Mutational analysis of a nanobody against an Iodobacter DUF6869 protein

The target, a DUF6869 domain-containing protein from Iodobacter, is represented by this sequence: MNQPPVISPELISAWIKIQHAGAESEIADQLWWAWEEVFFFSQKNPEHTFAFILATLREDSSNKIMANLSAGPLEDLIENFGESMIEKIEQEAKTNPLFASLLGGVWQGSTPDEIWSRVTAAWDRRGWDGLPDE

The starting binder is a nanobody (VHH): QVQLQESGGGLVQPGGSLRLSCAASGSVSNIDLMGWYRQAPGKQREPVAISASPKKIMYAEPVKGRFTISRDNAQNKVYLQMNSLKPEDTAVYYCWLRLRPPHLKSWGQGTQVTVSS

This is the structural model for those sequences.
């Protein structure tokens, strides 16, 4: 629970390649294991998901990665695990301007209003005009 | 808006089979993920079978080899063929999809599957 997770550089690179190439691409077919791994831990393991998001953001902060991280794993993290993760999210947003910007692409979905108000207080939505075209 | 309607649940004996069906209506042209979750009594809802494309299908470990997801794109339907059913498969099964664009996640109301004597 409190141990920092180790996120494989191979996983990060593979996931990034899928996002740039598109889910229906041959690259996505070849790298399916990365999609599966990220999807599953985003549903069950908030610490892994948070570590993945930060490591991926350090590797690639292009518009497509920002859009897909925010509307994918980060949104799932907040929606599924917001109560346990909101303080870490707030602290990261205070010290990492790129993460504060990433947060601006998250949609509320089923996130409870009290958690959502804290997300919106922490984000930086300058530069967001909505989600990029995929 | 997207609306999802499940059907095909019911009571079945261990070792039996069921086929769940889900009809999607509304603006469904840009589905990037589609599939099935389940929720057993007292447990969190969990993914069962998720399709990112016809060839990129993921199954939860307890159902691998027993369950098969498939699509009928002409009718906007997705199916879950459930074979060799076990009592631990008892749950409410939910159809689920994600669109991009627009950014939208949608859930069905669920269909009960009960595997018992």
């Amino acid at each position: 629970m409190n141990q920092p997770p180790v996120i494989s550089p191979e996983l990060i690179s593979a996931w990034i390649k899928i996002q740039h190439a598109g889910a229906e691409s041959e690259i996505a077919d070849q790298l399916w294991w990365a999609w599966e791994e990220v999807f599953f831990f985003s549903q069950k393991n908030p610490e892994h998901t948070f570590a993945f998001i930060l490591a991926t953001l350090r590797e690639d902060s292009s518009n497509k990665i920002m859009a897909n991280l925010s509307a994918g794993p980060l949104e799932d993290l907040i929606e599924n695990f917001g109560e346990s993760m909101i303080e870490k999210i707030e602290q990261e947003a205070k010290t990492n301007p790129l993460f504060a910007s990433l947060l601006g692409g998250v949609w509320q979905g089923s996130t409870p209003d009290e958690i959502w108000s804290r997300v919106t207080a922490a984000w930086d939505r300058r530069g967001w005009d909505g989600l990029p075209d995929e | 808006q997207v609306q999802l309607q499940e059907s095909g649940g019911g009571l079945v004996q261990p070792g039996g089979s069921l086929r769940l069906s889900c009809a999607a209506s509304g603006s469904v042209s840009n589905i990037d993920l589609m599939g099935w979750y389940r929720q057993a009594p007292g447990k969190q809802r969990e993914p069962v079978a998720i399709s990112a494309s016809p060839k990129k299908i993921m199954y939860a470990e307890p159902v691998k080899g027993r369950f098969t997801i498939s699509r009928d794109n002409a009718q906007n339907k997705v199916y879950l063929q459930m074979n060799s059913l076990k009592p631990e498969d008892t749950a409410v099964y939910y159809c689920w999809l994600r669109l991009r664009p627009p950014h939208l996640k949608s859930w069905g109301q669920g269909t009960q599957v009960t595997v018992s004597s």

The site is largely helical. On the target, an aromatic patch of Trp32, Trp35, Phe39 and Phe40 is accompanied by acidic Glu24, Asp29 and Glu36, while Glu75, Asp76 and Glu79 form an acidic cluster near Trp107. The nanobody covers the aromatic patch mainly with CDR1, CDR2 and framework residues, and reaches the cluster with CDR3. Numbering is sequential along each chain and follows no antibody scheme. All structures and binding changes are computational predictions, not observations. Each step mutates the current lead, initially the starting binder.

The first step, K55R, alters a CDR2 lysine with no stable target contact. The variant is predicted to be affinity-preserving, and the lead is unchanged. Arg55 forms a salt bridge with target Asp29, which apparently adds little by itself.

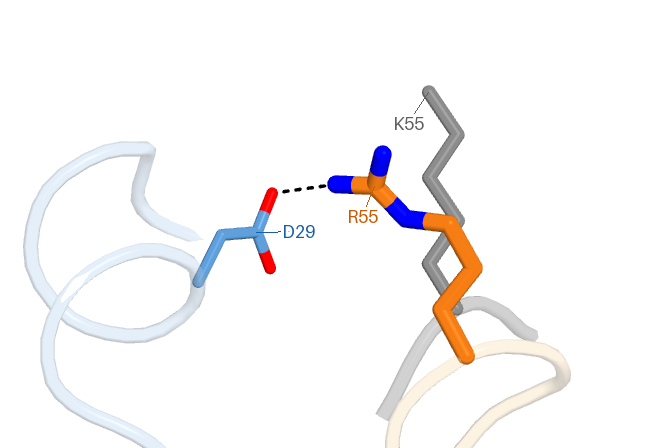
K55R beside target Asp29, with the old side chain gray, the new one orange and target residues blue. Here and below, any dashes link polar atoms that lie close in one sampled model; the discussion ignores those that don't recur across predictions.

K56R changes the next lysine, which hydrogen-bonds to the target's Ala23 backbone, lies against Ala28, Asp29 and Trp32, and pairs with the Asp29 charge. In the model, it renders the binder about equally potent and is not kept. Arginine retains the salt bridge and adds a bond to the target's Ser25 backbone, but binder Leu33 loses target Phe39, so the changes may cancel.

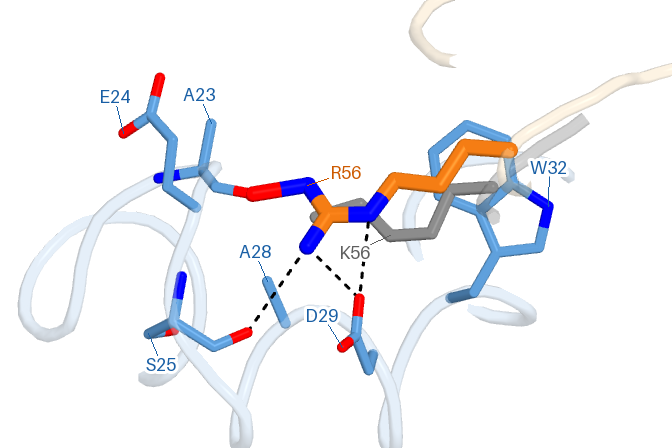
K56R with target Ala23, Ser25, Ala28, Asp29 and Trp32.

R98A truncates a CDR3 arginine that has no persistent partner on the target. Against the current lead, the variant loses on predicted affinity. Alanine makes no stable contact either, while binder Arg100 parts from target Ala71 and binder Leu33 from target Phe39. Arg98 may support the loop's shape or complement the acidic surface.

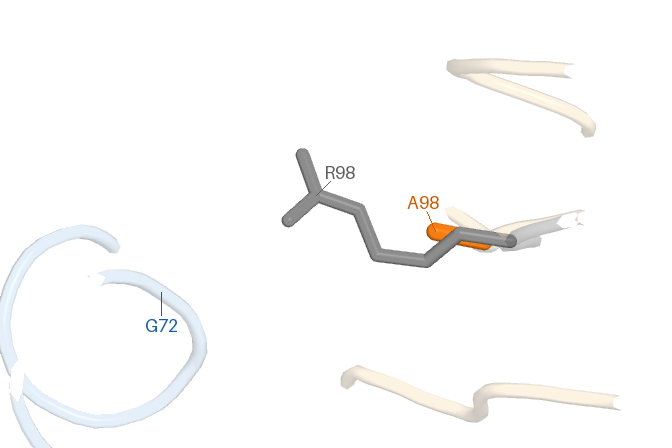
R98A near target Gly72.

L33F+M58I+K105S replaces Leu33, which touches target Trp35 and Phe39; Met58, which spans the aromatic patch and target Glu36; and Lys105, which forms salt bridges with the acidic cluster. The variant is expected to bind more weakly than the current lead. It cannot be placed reliably on the target, and the loss cannot be assigned to any one mutation.

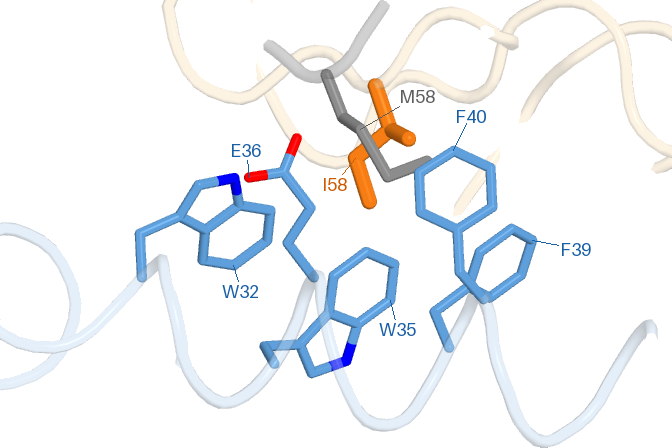
M58I with target Trp32, Trp35, Glu36, Phe39 and Phe40.

Y59F removes the hydroxyl from a CDR2 tyrosine that only grazes target Phe40. For predicted binding it is inconsequential, and the lead stands. Phenylalanine brushes target Glu36 and Phe40, and the hydroxyl appears dispensable.

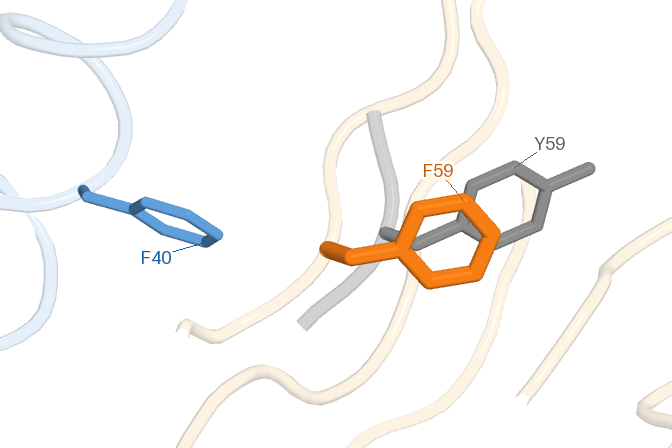
Y59F beside target Phe40.

L33G deletes the CDR1 side chain resting on target Trp35 and Phe39. The model classes the variant as strongly affinity-lowering. No dependable binding geometry emerges; loss of hydrophobic contact and added backbone flexibility are both plausible causes.

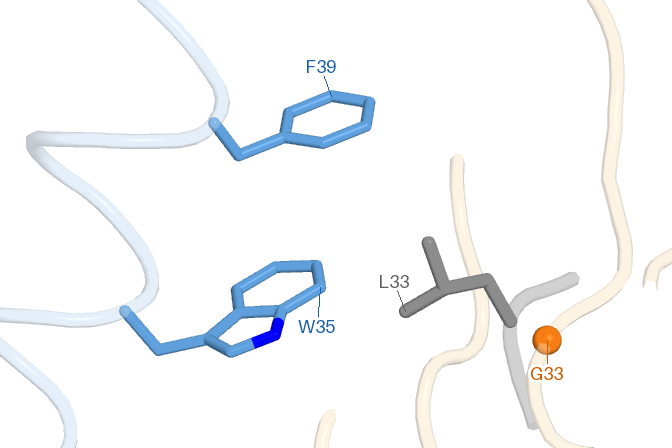
L33G with target Trp35 and Phe39.

I50Y puts an aromatic ring where a CDR2 isoleucine meets target Phe39. It is predicted to render the binder far less potent. The complex is uncertain, but tyrosine may be too bulky for this space.

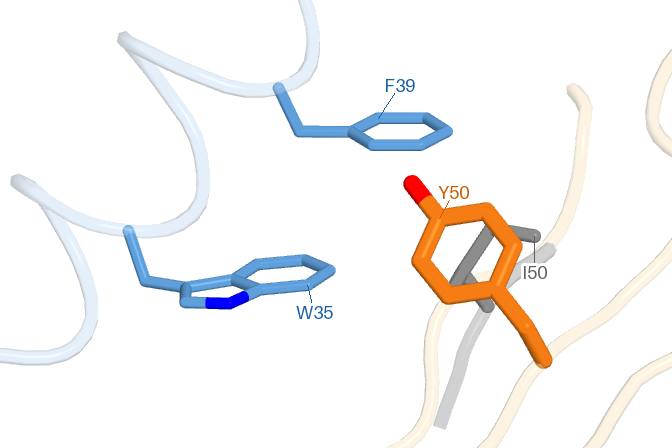
I50Y with target Trp35 and Phe39.

R98D reverses the charge of Arg98, which has no lasting target contact in the lead. Against the current lead, the variant loses on computed affinity. Its placement is unresolved, although the losses with both alanine and aspartate suggest that arginine itself contributes something.

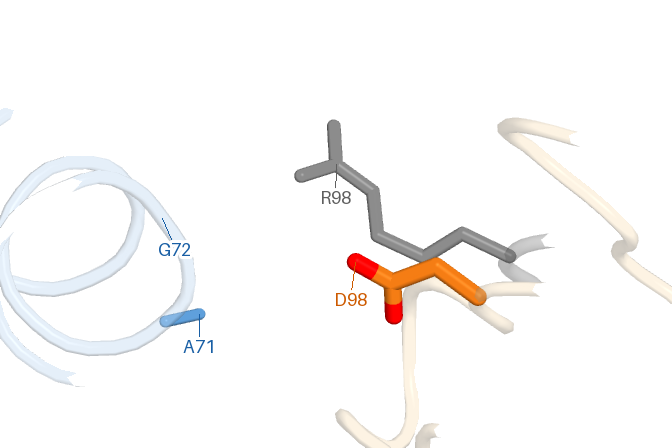
R98D near target Ala71 and Gly72.

I50N+I57S+M58G alters CDR2, where Ile50 meets target Phe39, Ile57 skims target Trp32 and Met58 covers the aromatic patch. Compared with the current lead, the variant is modelled as binding much more weakly. No reliable complex results. Stripping so much nonpolar surface probably leaves the patch poorly covered, though the individual effects are inseparable.

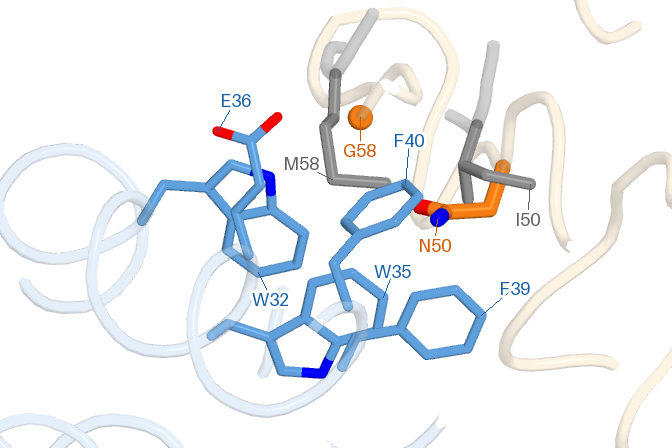
M58G and I50N with target Trp32, Trp35, Glu36, Phe39 and Phe40.

Y59I+H103I+K105N replaces Tyr59, at the edge of target Phe40; His103, which hydrogen-bonds to target Glu75 and lies against it and Trp107; and Lys105, the acidic cluster's partner. For predicted binding, the combination is very harmful. The new contacts are uncertain, but removing a positive charge from beside the cluster without replacement may contribute.

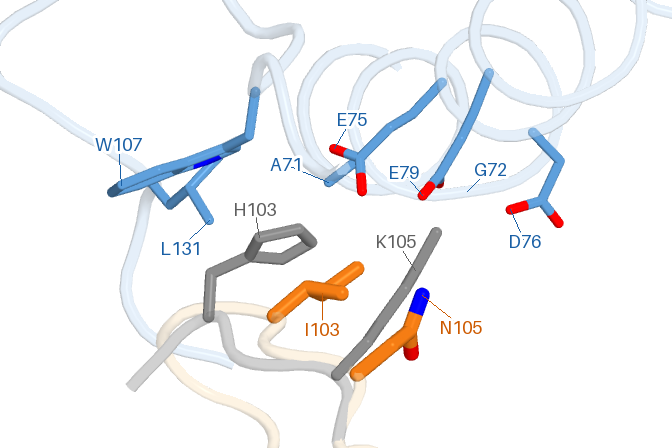
H103I and K105N laid onto the earlier design's pose, with target Glu75, Asp76, Glu79 and Trp107.

A52Q enlarges a CDR2 alanine lying against target Trp32 and Trp35. The variant is computed to be affinity-preserving and is not adopted. Glutamine touches only Trp32, and binder Leu33 loses target Phe39, so the larger residue seems tolerated without benefit.

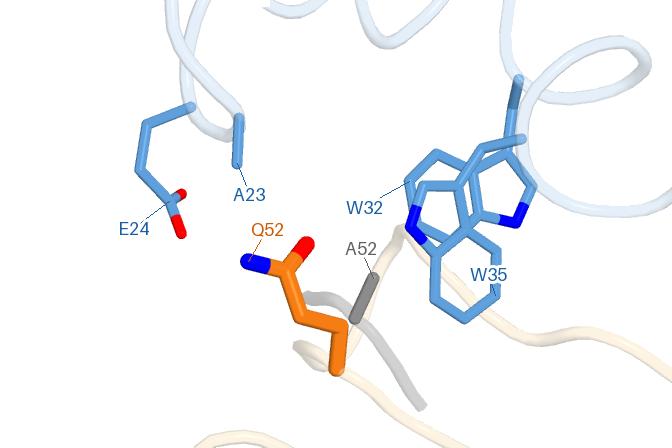
A52Q with target Ala23, Glu24, Trp32 and Trp35.

K55R+H103R+K105N changes the unengaged Lys55, the His103 that contacts target Glu75 and Trp107, and the Lys105 paired with the cluster. The combination is predicted to render the binder more potent, and becomes the current lead. Arg55 forms salt bridges with target Glu24 and Asp29, Arg103 takes over those with target Glu75, Asp76 and Glu79, and Asn105 hydrogen-bonds to target Glu79 and Ser110. Binder Ser53 gains a hydrogen bond to target Glu24, while binder Arg100 exchanges its bond to the target's Ala71 backbone for a salt bridge with Glu75. Broader charge pairing is the likely explanation. K55R alone is neutral, which suggests a role for the CDR3 pair without isolating either member.

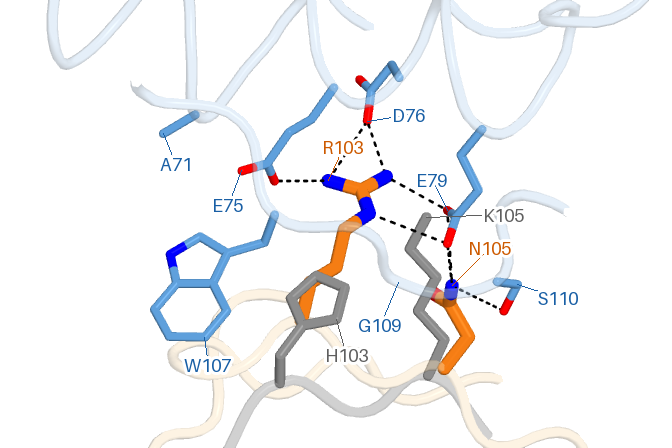
H103R and K105N, with the old binder laid onto the new pose, near target Glu75, Asp76, Glu79 and Ser110.

M58P introduces proline where methionine spans the aromatic patch and target Glu36. Against the new lead, the variant loses heavily on predicted affinity. It has no well-defined placement; proline, which restricts the backbone and lacks an amide hydrogen, may distort the strand.

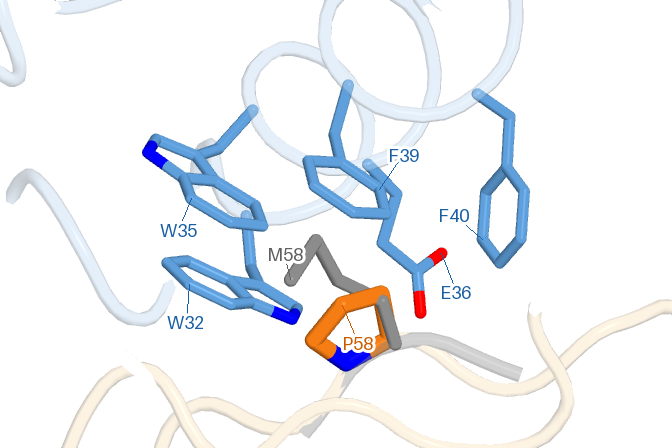
M58P with target Trp32, Trp35, Glu36, Phe39 and Phe40.

I57L moves the branch point of a side chain in marginal contact with target Trp32 and Glu36. The variant is expected to bind more tightly than the current lead, and replaces it. Leu57 hydrogen-bonds through its backbone to target Trp32, while binder Lys56 loses its packing against target Asp29. Because the new bond uses the main chain, leucine may act by letting the strand settle differently.

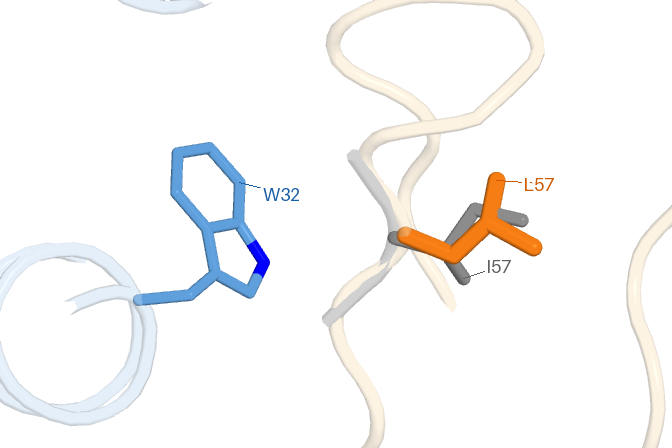
I57L beside target Trp32.

M58A shortens the methionine lying across target Trp32, Trp35, Glu36, Phe39 and Phe40. For modelled binding it is beneficial, and it is carried forward. Alanine touches only Trp35 and Glu36; binder Ala52 gains contact with target Trp35, and binder Asn105 loses its bond to target Ser110. The contacts alone do not explain the gain. A small residue may permit a closer fit while, unlike proline, preserving the backbone.

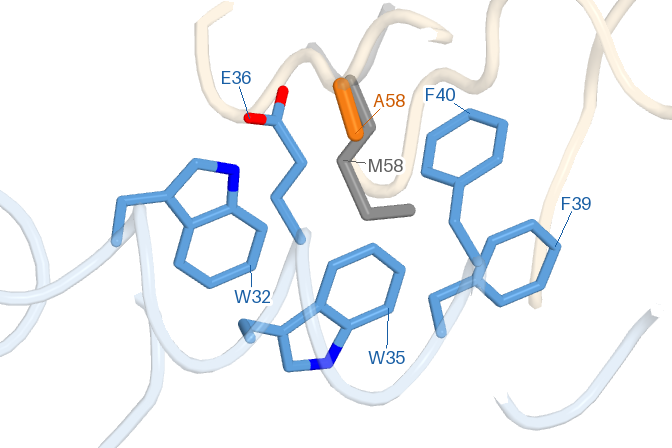
M58A with target Trp32, Trp35, Glu36, Phe39 and Phe40.

I50L+R55Y+R103L changes Ile50 on target Phe39, together with the arginines paired with target Glu24 and Asp29 and with the acidic cluster. The variant is predicted to be strongly affinity-lowering. Leu50 touches target Trp35 and Phe39, Tyr55 hydrogen-bonds to target Glu24, and Leu103 rests on target Glu75 and Gly109. Both arginines' salt bridges disappear, which probably matters most, although no mutation is isolated.

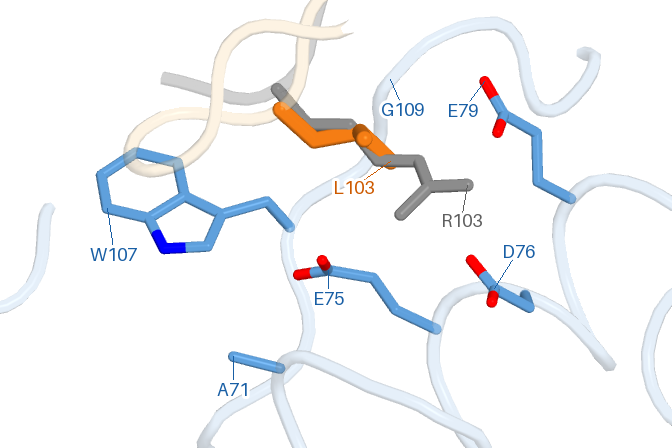
R103L with target Glu75, Asp76, Glu79, Trp107 and Gly109.

S53E replaces the CDR2 serine hydrogen-bonded to target Glu24. In the model, it renders the binder less potent. Glutamate finds no stable partner, and binder Arg55 loses its links to target Glu24 and Asp29, consistent with repulsion between like charges.

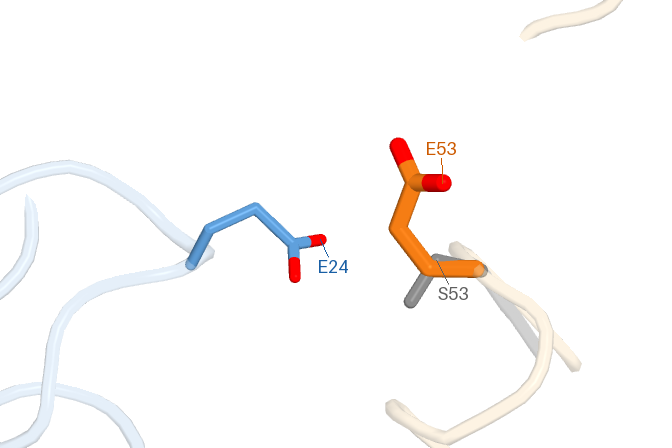
S53E beside target Glu24.

K56H exchanges the lysine that bonds to the target's Ala23 backbone, pairs with Asp29 and touches Trp32. Against the current lead, the variant roughly ties on predicted affinity and is not retained. Histidine keeps these partners, with a hydrogen bond replacing the salt bridge, although binder Ser53 loses target Glu24. A full positive charge seems unnecessary here.

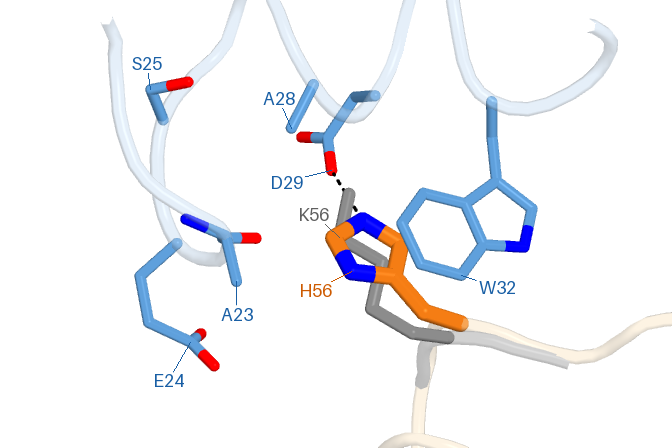
K56H with target Ala23, Glu24, Asp29 and Trp32.

The best design overall is K55R+I57L+M58A+H103R+K105N, which has a confidently modelled interface and is predicted to bind far better than the start: QVQLQESGGGLVQPGGSLRLSCAASGSVSNIDLMGWYRQAPGKQREPVAISASPRKLAYAEPVKGRFTISRDNAQNKVYLQMNSLKPEDTAVYYCWLRLRPPRLNSWGQGTQVTVSS

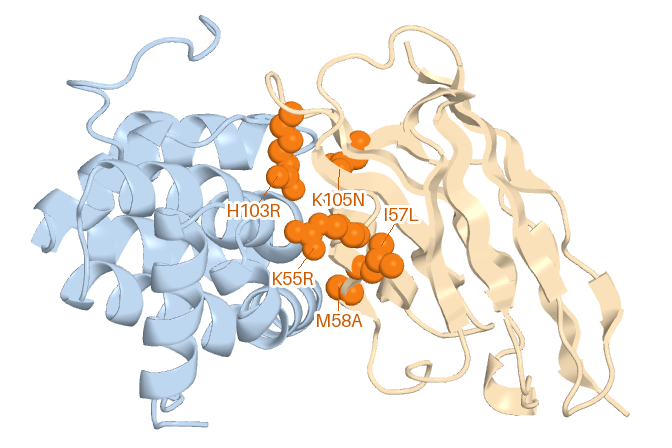
The final complex, with the target pale blue, the binder pale orange and side chains that differ from the start as orange spheres.

The predictions favor a binder that covers the aromatic patch with modestly sized nonpolar residues and meets the acidic regions with positive charge. On the binder, this means Leu33 and Ile50 against the patch, leucine at 57 and alanine at 58, supported by framework Tyr37 and Pro47. Binder Ser53 and Arg55 address target Glu24, with Arg55 also reaching Asp29. Binder Arg100 and Arg103 engage the acidic cluster, assisted by Asn105 and by Arg98, which pairs with target Asp76 in the final model. Binder positions 52, 56 and 59 tolerate the single substitutions tried. The predictions disfavor glycine at 33, tyrosine at 50, proline at 58, an acidic residue at 53, replacement of Arg98, and combinations that withdraw positive charge from the acidic cluster.